# Side-chain changes in a minibinder against PaaJ

A site made largely of loops, with nonpolar side chains lying among charged groups and exposed backbone, poses a mixed chemical problem. A binder has to cover the greasy surface without burying polar groups that then lack a partner. The site considered here belongs to the phenylacetate-CoA oxygenase subunit PaaJ from Bacteroidota, and the binder is a 64-residue helical miniprotein. All structures and effects on binding are computed, and none is measured.

Target sequence, possibly a single domain: MDTIKAIYASLEKVMDPEIPVLNVLEMGMITDVQQDEKGIHIKMIPTFSACPAISVIRQSISDTVSKDLHLPVEVSVDAAIQWNSNRLTETAKEKLRGFGIAAPPVHHGEIEADMLLHVTCPHCGSDNTFMRSPFGATLCRAMHFCRQCGMMFEQFKPLT

Starting binder: NDKRIFRRARRFVRRHPAEVRRIVRETYGDKAEMARRLAALQAKHGVTEKKESQLIAVLALLDQ

The two are predicted to dock like this:
């Protein structure tokens, strides 16, 4: 019955192409959702300022929401907001850890050495870890090794 | 030691912001090409330590 609630339910089905275990809401890519007599208006932001996939993501949002709601959908980029890793929801971070990916810590506008180099193991909780490779499955990820439990794991790197 | 290497890497990126940003933009999605072009830039300026080079590449992507 609540159209706004239905729009958010639809958005939960739109997955991030670089980290497809998370949807666009969990990634913090949606900045505004409005409905008026002309239809649905959604503002979004890309996770990387030079992202070439922005048109693909916008189209996926538009197609999914318009199909689910049977209303016209306009998707625009919110020029007032730049994505950063603090926009990941706590639900998103818990989901990342459940998939064996260390979530980024809260930053204060600057990436500190400890944020990249001293990461808590998502498997056993130990801090006795080290970065094995600065890149994992994607450029936004890194590979680490836990000396306590012996597991390799990925990090979702912080981004300002 | 790791923190010192990190600080050197950050200083390098800050001293060459236009070239680093250009390389990252032009090679986004091509990890091998990005690494090769950043390595060439580092060699031009005397940076030879592998861990420092890796952190330069990382910071070029993350600190926007």
């Amino acid at each position: 019955m609540d159209t706004i609630k239905a729009i958010y339910a639809s958005l939960e089905k739109v997955m991030d192409p670089e980290i497809p275990v998370l949807n666009v809401l969990e990634m913090g890519m949606i900045t505004d959702v409005q409905q008026d007599e002309k239809g649905i208006h959604i503002k979004m932001i890309p996770t990387f300022s030079a992202c070439p996939a922005i048109s693909v993501i916008r189209q996926s949002i538009s197609d999914t929401v318009s199909k689910d709601l049977h209303l016209p959908v306009e998707v625009s980029v919110d020029a007032a907001i730049q994505w950063n890793s603090n926009r990941l929801t706590e639900t998103a971070k818990e989901k990342l850890r459940g998939f064996g990916i260390a979530a980024p810590p809260v930053h204060h506008g600057e990436i500190e050495a400890d944020m990249l180099l001293h990461v808590t193991c998502p498997h056993c909780g130990s801090d006795n870890t080290f970065m094995r490779s600065p890149f994992g499955a994607t450029l936004c990820r890194a590979m680490h090794f836990c000396r306590q439990c012996g597991m390799m794991f990925e990090q979702f790197k912080p981004l300002t | 030691n790791d923190k010192r290497i990190f600080r050197r890497a950050r200083r390098f990126v800050r001293r060459h912001p236009a070239e680093v940003r250009r390389i990252v933009r032009e090679t986004y999605g091509d990890k091998a090409e990005m690494a090769r072009r950043l390595a060439a830039l580092q060699a031009k300026h005397g940076v030879t330590e592998k861990k420092e080079s890796q952190l330069i590449a990382v910071l070029a992507l993350l600190d926007q």

Each mutant is made from the running best, initially the starting binder, and compared with it. All mutations are in the binder.

## Helix 1 and the body of the binder

K3→L/R10→N is predicted to weaken binding. In the starting design these helix 1 residues form salt bridges, K3 with target D114 and R10 with target E110. The mutant cannot be placed reliably on the target. Removing positive charge opposite an acidic stretch is a plausible cause, although the mutations cannot be judged separately.

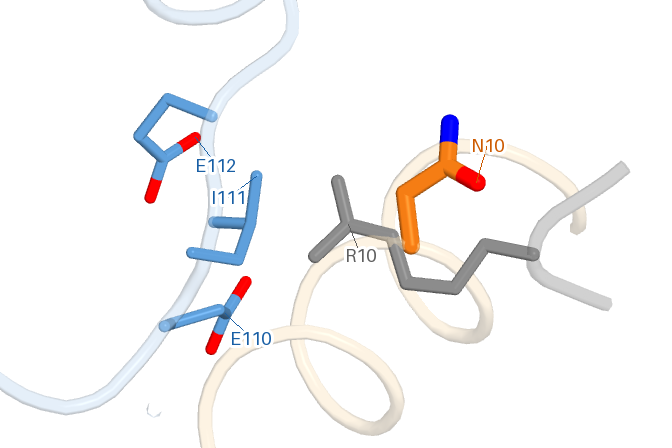
R10→N, overlaid on the earlier pose near target E110, I111 and E112, with the old side chain gray, the new one orange and target residues blue. The close-ups each come from a single predicted structure, whose polar contacts are dashed; some don't hold up in repeat predictions, and the text doesn't count them.

F6→R/R10→N is also a poorer predicted binder. Binder F6, on helix 1, normally rests against target E112, A113 and L116, and the mutant's own contacts are uncertain. Arginine puts a charge where the ring covers nonpolar surface, which may compound the loss of charge at position 10.

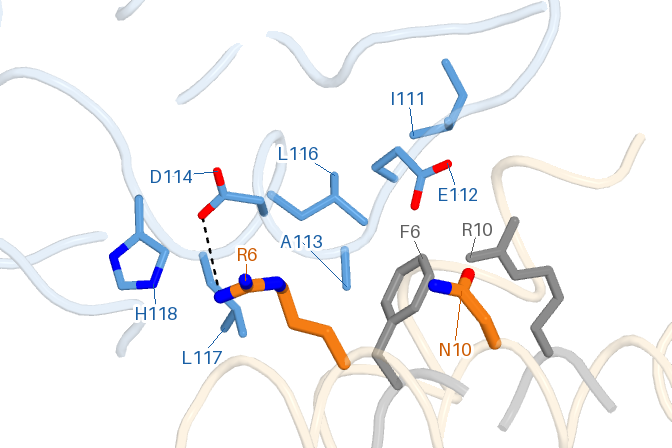
F6→R/R10→N beside target I111 to D114 and L116 to H118.

V20→S/Q42→D is expected to hurt. Neither V20 in helix 2 nor Q42 in helix 3 touches the target consistently, so contacts do not explain why the modelled complex becomes uncertain. Serine and aspartate are both poor helix formers, and an effect on the binder's fold is possible.

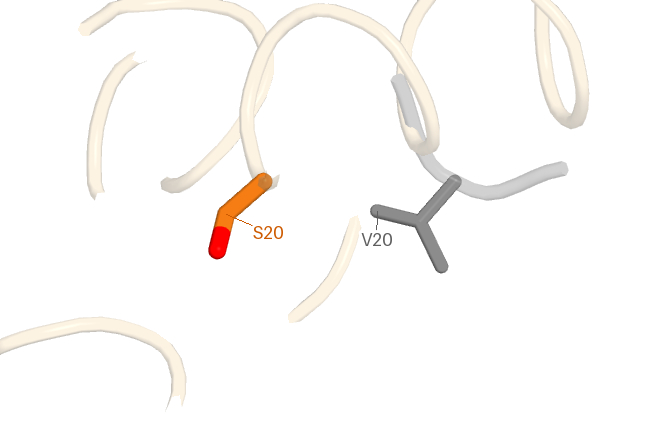
V20→S, overlaid on the earlier pose, with no target residue near enough to draw.

F6→H alone is predicted to be damaging, and yields no dependable binding geometry. Histidine keeps a flat ring but is smaller and more polar than phenylalanine. This suggests that the patch around target A113 and L116 favors a hydrophobic partner, and that a ring by itself is insufficient.

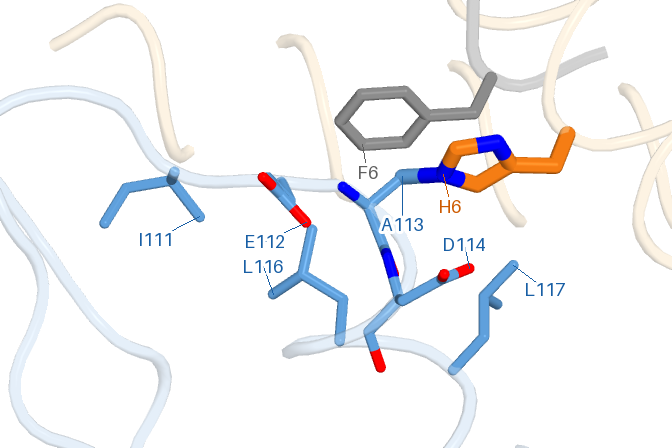
F6→H among target residues including E112, A113 and L116.

K3→R is predicted to be tolerated, with essentially no change in binding. Arginine keeps the salt bridge to target D114, as suits an exchange between long, positively charged side chains. Elsewhere, binder Q64 loses contact with target F48. The mutation is not retained.

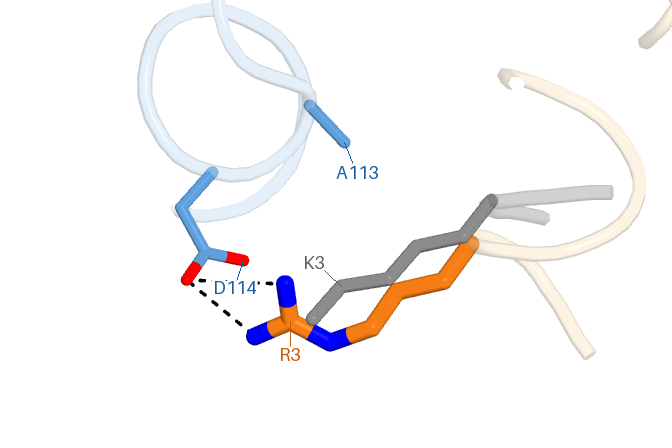
K3→R next to target A113 and D114.

The F6→Y/K31→W mutant is predicted to bind more weakly. Binder K31, in helix 3, originally lies against target F135 and L139 and hydrogen bonds to the backbone of G136. Tryptophan may be too bulky there, and tyrosine adds a hydroxyl to the ring facing target A113 and L116. With no reliable model of the complex, either could be responsible.

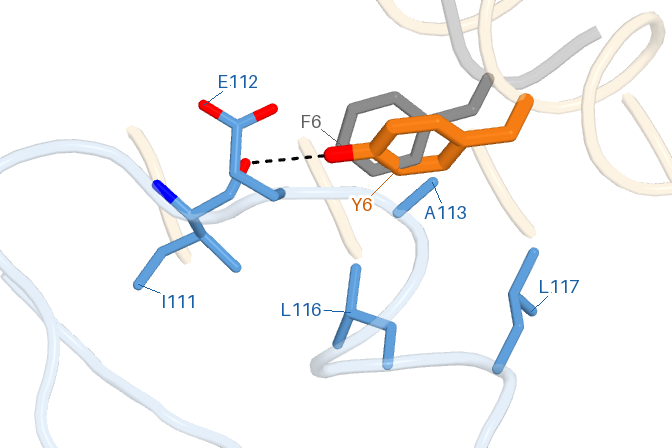
F6→Y with target I111, E112, A113, L116 and L117.

## Helix 4, the tail and the flanking contacts

L62→F is predicted to strengthen binding and becomes the running best. At the end of helix 4, leucine touches target K157 and L159 and shares a backbone hydrogen bond with T160. Phenylalanine preserves these and also reaches target F48, L139 and C140, so wider nonpolar coverage probably accounts for the gain. Binder Y28 gains contact with target A50 but loses its hydrogen bond to target E18, and binder Q64 leaves target F48.

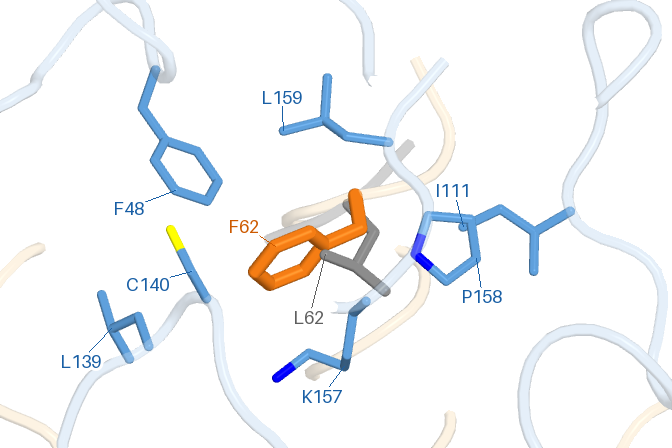
L62→F among target residues including F48, L139, C140, K157 and L159.

R10→H/K31→A is predicted to weaken binding greatly. In the running best, binder R10 hydrogen bonds to the backbone of target I111, and binder K31 lies against target L139. Both replacements are shorter and may fail to reach these partners, although the mutant's placement is too uncertain to show this.

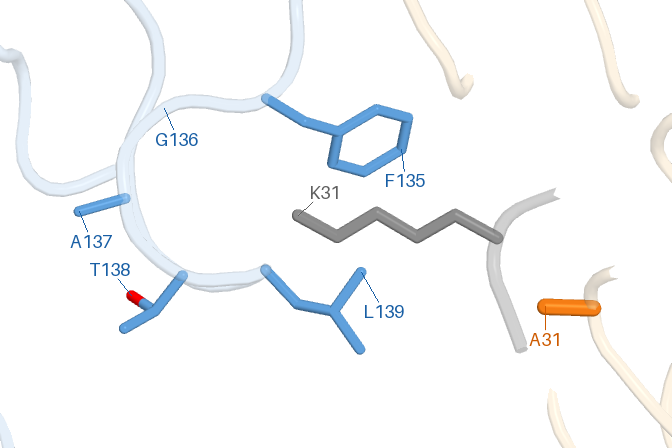
K31→A, overlaid on the earlier pose, beside target F135 to L139.

R10→M/D63→R is expected to hurt. Binder R10 and the tail residue D63 each hydrogen bond to the backbone of target I111, and D63 also rests against that residue. No trustworthy arrangement emerges for the mutant. Methionine lacks arginine's hydrogen bond donors, and the charge reversal in the tail could also contribute.

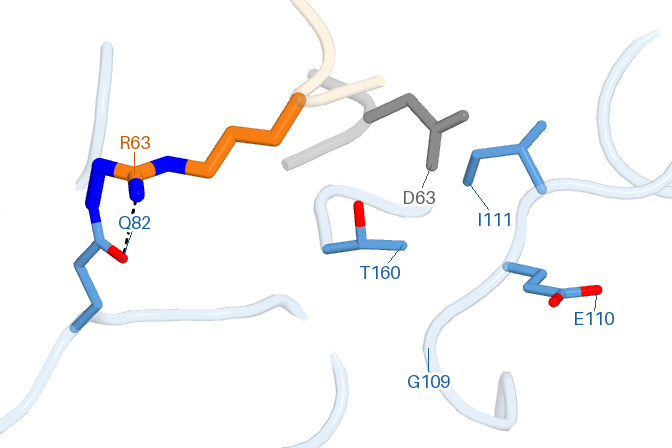
D63→R near target Q82, G109, E110, I111 and T160.

Q54→F gives a poorer predicted binder. At this helix 4 position, glutamine and phenylalanine both touch target P134, and the ring finds no further partner. Giving up a polar amide for no new packing may be unfavorable, but the contacts alone do not explain the decline.

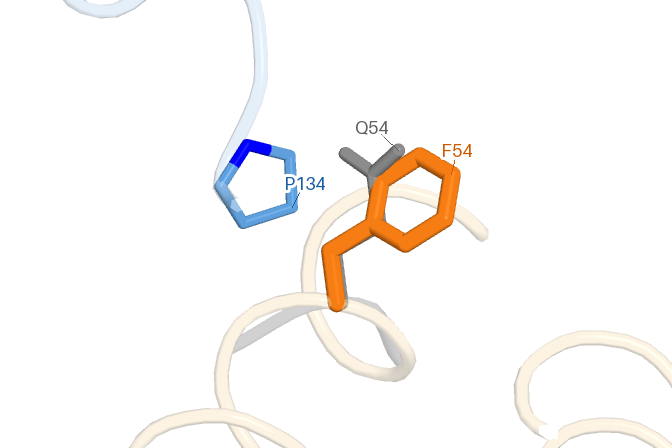
Q54→F beside target P134.

L59→V/F62→L is predicted to be damaging. Binder L59, in helix 4, only grazes target I111, whereas binder F62 is well engaged. The new contacts are unresolved, but restoring leucine presumably surrenders the ring's reach to target F48, L139 and C140. Any separate effect of valine is unknown.

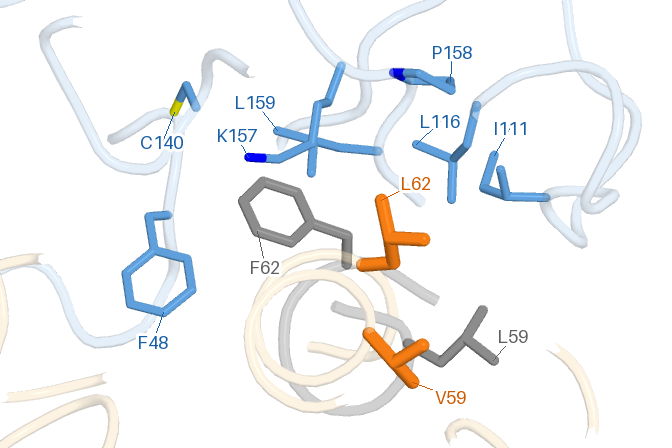
L59→V/F62→L with target residues including F48, I111, C140 and L159.

The L55→E/L59→M mutant is predicted to bind far more weakly, and its position on the target is ill defined. The original helix 4 leucines make only glancing contact, L55 with target L116 and L117, and L59 with target I111. Such light contact hardly explains so large an effect. A carboxylate near nonpolar residues, or disturbed packing within the binder, may be the cause.

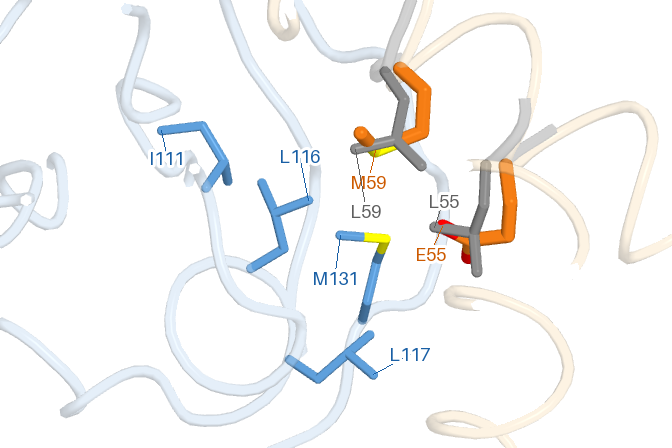
L55→E/L59→M near target I111, L116, L117 and M131.

R10→M/F62→L is expected to hurt severely. It removes both the side chain that hydrogen bonds to target I111 and the ring that reaches target F48, L139 and C140. The complex cannot be modelled with confidence, perhaps because contacts on helices 1 and 4 are compromised together.

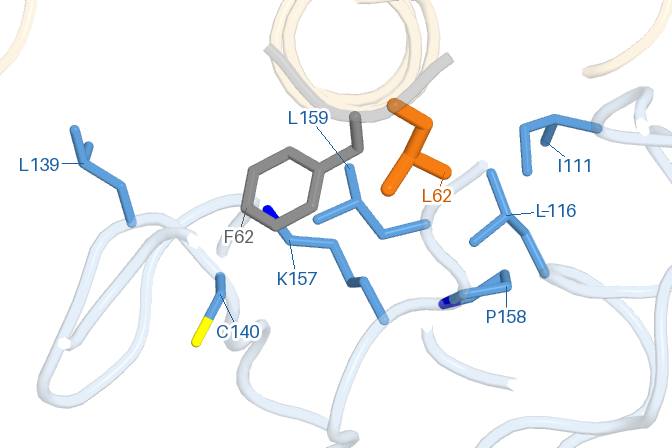
F62→L among target residues including I111, L139, C140, K157 and L159.

F62→V/Q64→T is predicted to be advantageous, and both mutations are carried forward. Valine gives up the ring's extra reach but still meets target K157 and L159, with a backbone hydrogen bond to T160. The terminal threonine makes no lasting contact, whereas the backbone of binder Q64 bonds to target T160. Binder L59 now settles against target I111, suggesting that helix 4 seats differently, though neither mutation can be credited alone.

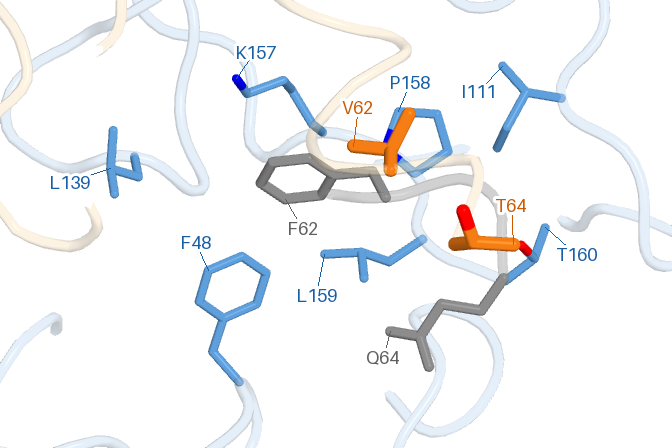
F62→V/Q64→T with target residues including F48, I111 and K157 to T160.

## The target loops around P134 and P52

K31→P/Q54→F is predicted to weaken binding. Proline still touches target F135 and L139 but cannot donate lysine's hydrogen bond to the G136 backbone. Phenylalanine spreads over target M131, R132 and P134, at the cost of the hydrogen bond that glutamine now makes to the R132 backbone. Binder A57 gains contact with target F135, but binder R10 and R14 lose their salt bridges to target E110, and binder L59 leaves target I111. The added packing apparently fails to repay the lost polar interactions.

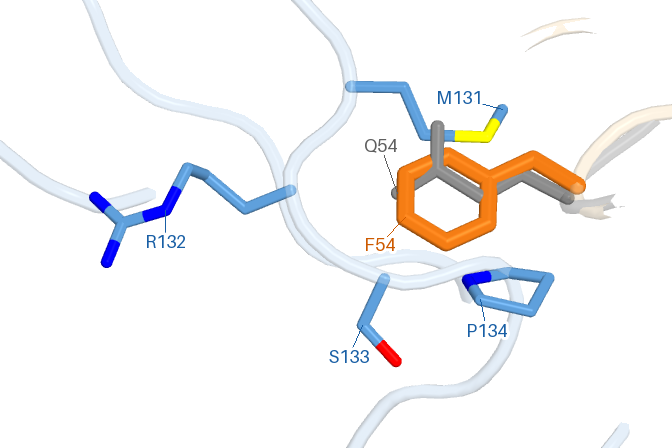
Q54→F alongside target M131, R132, S133 and P134.

G29→H/A40→D is expected to help, and this mutant becomes the running best. The binder's loop glycine only brushes target L139, while histidine rests on target P52. Position 40, in helix 3, has no persistent target contact before or after. Binder L61 also gains target F48, and binder V62 loses its backbone hydrogen bond to target T160. Packing a ring on proline is a plausible benefit, but an indirect contribution from aspartate cannot be excluded.

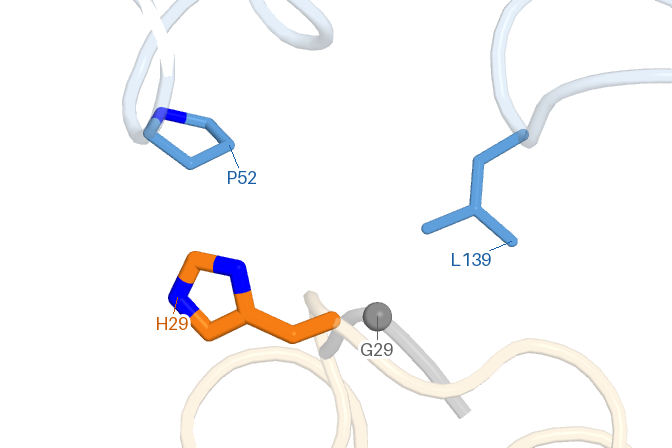
G29→H near target P52 and L139.

## Helix 4 and the surface around target K157

V62→L produces a much poorer predicted binder. Valine touches target K157 and L159, but leucine retains only L159. Binder R14 also loses its salt bridge to target E110, and binder L59 its contact with target L116. In this background, the longer side chain may shift the binder enough to disturb distant contacts.

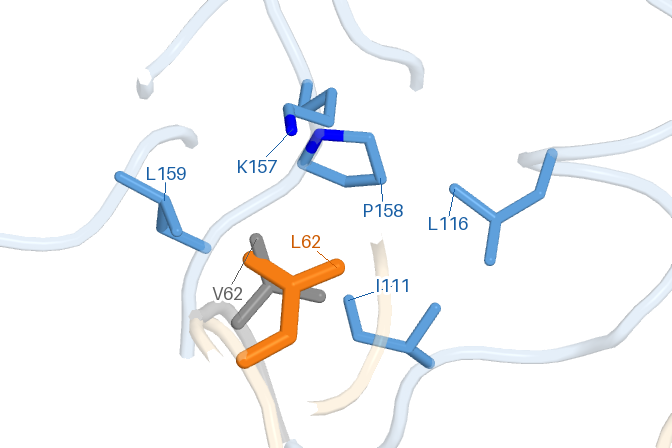
V62→L with target I111, L116, K157, P158 and L159.

The M34→V/V58→Y mutant is predicted to bind more tightly and is adopted as the running best. On helix 4, tyrosine keeps valine's contacts with target L116, M131, P134 and K157 and extends to the strand residues A142 and Q155. It also hydrogen bonds to target Q155 and makes a backbone hydrogen bond to K157. On helix 3, the shorter residue at position 34 keeps target L139 but loses F135.

Binder F6, A57 and L61 gain contact with target L116, F135 and C140, respectively. Meanwhile, binder K31 and Q54 lose hydrogen bonds to the target backbone at A137 and M131, and binder A35 leaves target F135. Tyrosine's nonpolar ring and polar tip appear well matched to this mixed surface, but its effect is not isolated from that of M34→V.

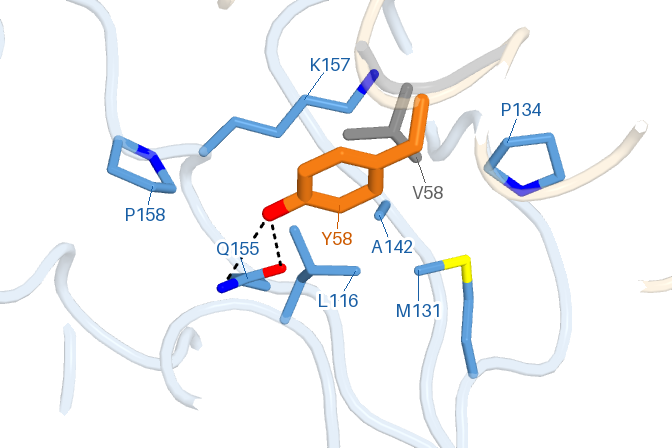
V58→Y among target residues including L116, M131, P134, A142, Q155 and K157.

E49→D/V62→L is predicted to leave binding about the same and is not kept. Binder position 49, in a loop, has no stable target contact with either acid. Leucine keeps valine's current contacts with target I111, K157 and L159 and some hydrogen bonding to T160, but loses P158. Binder V34 gains target F135. The contrast with V62→L alone suggests that the cost of leucine depends on the rest of the binder.

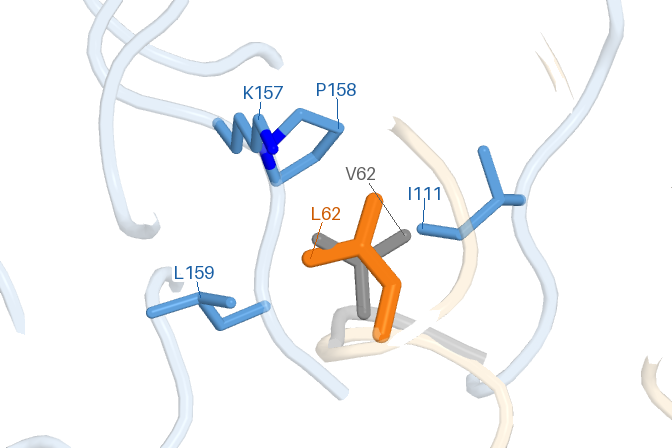
V62→L near target I111, K157, P158 and L159.

## The whole interface

The best design overall is the one obtained with M34→V/V58→Y. It differs from the start by G29→H/M34→V/A40→D/V58→Y/L62→V/Q64→T, is a far better predicted binder, and has a confidently modelled interface.

Final binder: NDKRIFRRARRFVRRHPAEVRRIVRETYHDKAEVARRLADLQAKHGVTEKKESQLIAYLALVDT

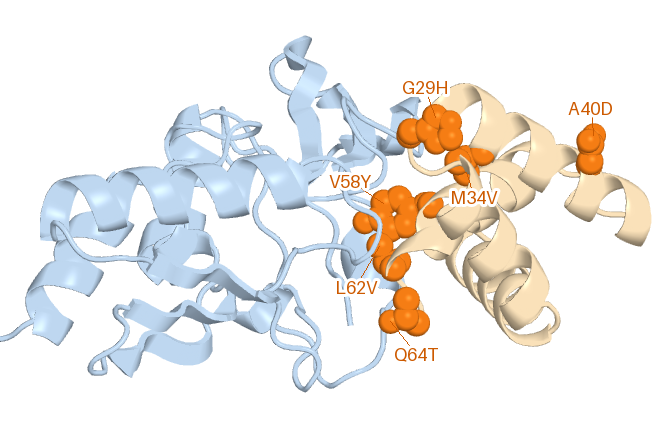
The final complex, with the target pale blue, the binder pale orange and the side chains that differ from the start as orange spheres.

The predictions favor a largely nonpolar helix 4 as the center of the interface. Tyrosine at binder position 58 spans target L116, M131, P134 and A142 and hydrogen bonds to Q155. Binder L59 meets target I111, and binder L61 covers target F48, L139, C140 and L159. Position 62 suits a hydrophobic residue against target K157 and L159, with valine or phenylalanine preferred to leucine in some backgrounds. Alongside, binder Y28 covers target F48 and A50 to P52, and binder V34 touches target L139.

Around this center, the predictions favor phenylalanine at binder position 6 against target A113 and L116, and arginines at 10 and 14 opposite target E110. They also support keeping binder K31, which hydrogen bonds to the backbone of target G136, although the evidence for positions 10 and 31 comes only from paired mutations and that for 14 only from contacts. They disfavor a more polar residue at 6, phenylalanine at 54 and, less certainly, an acid at 55. Positions away from the interface also need care, since mutations there can weaken predicted binding without removing any direct contact.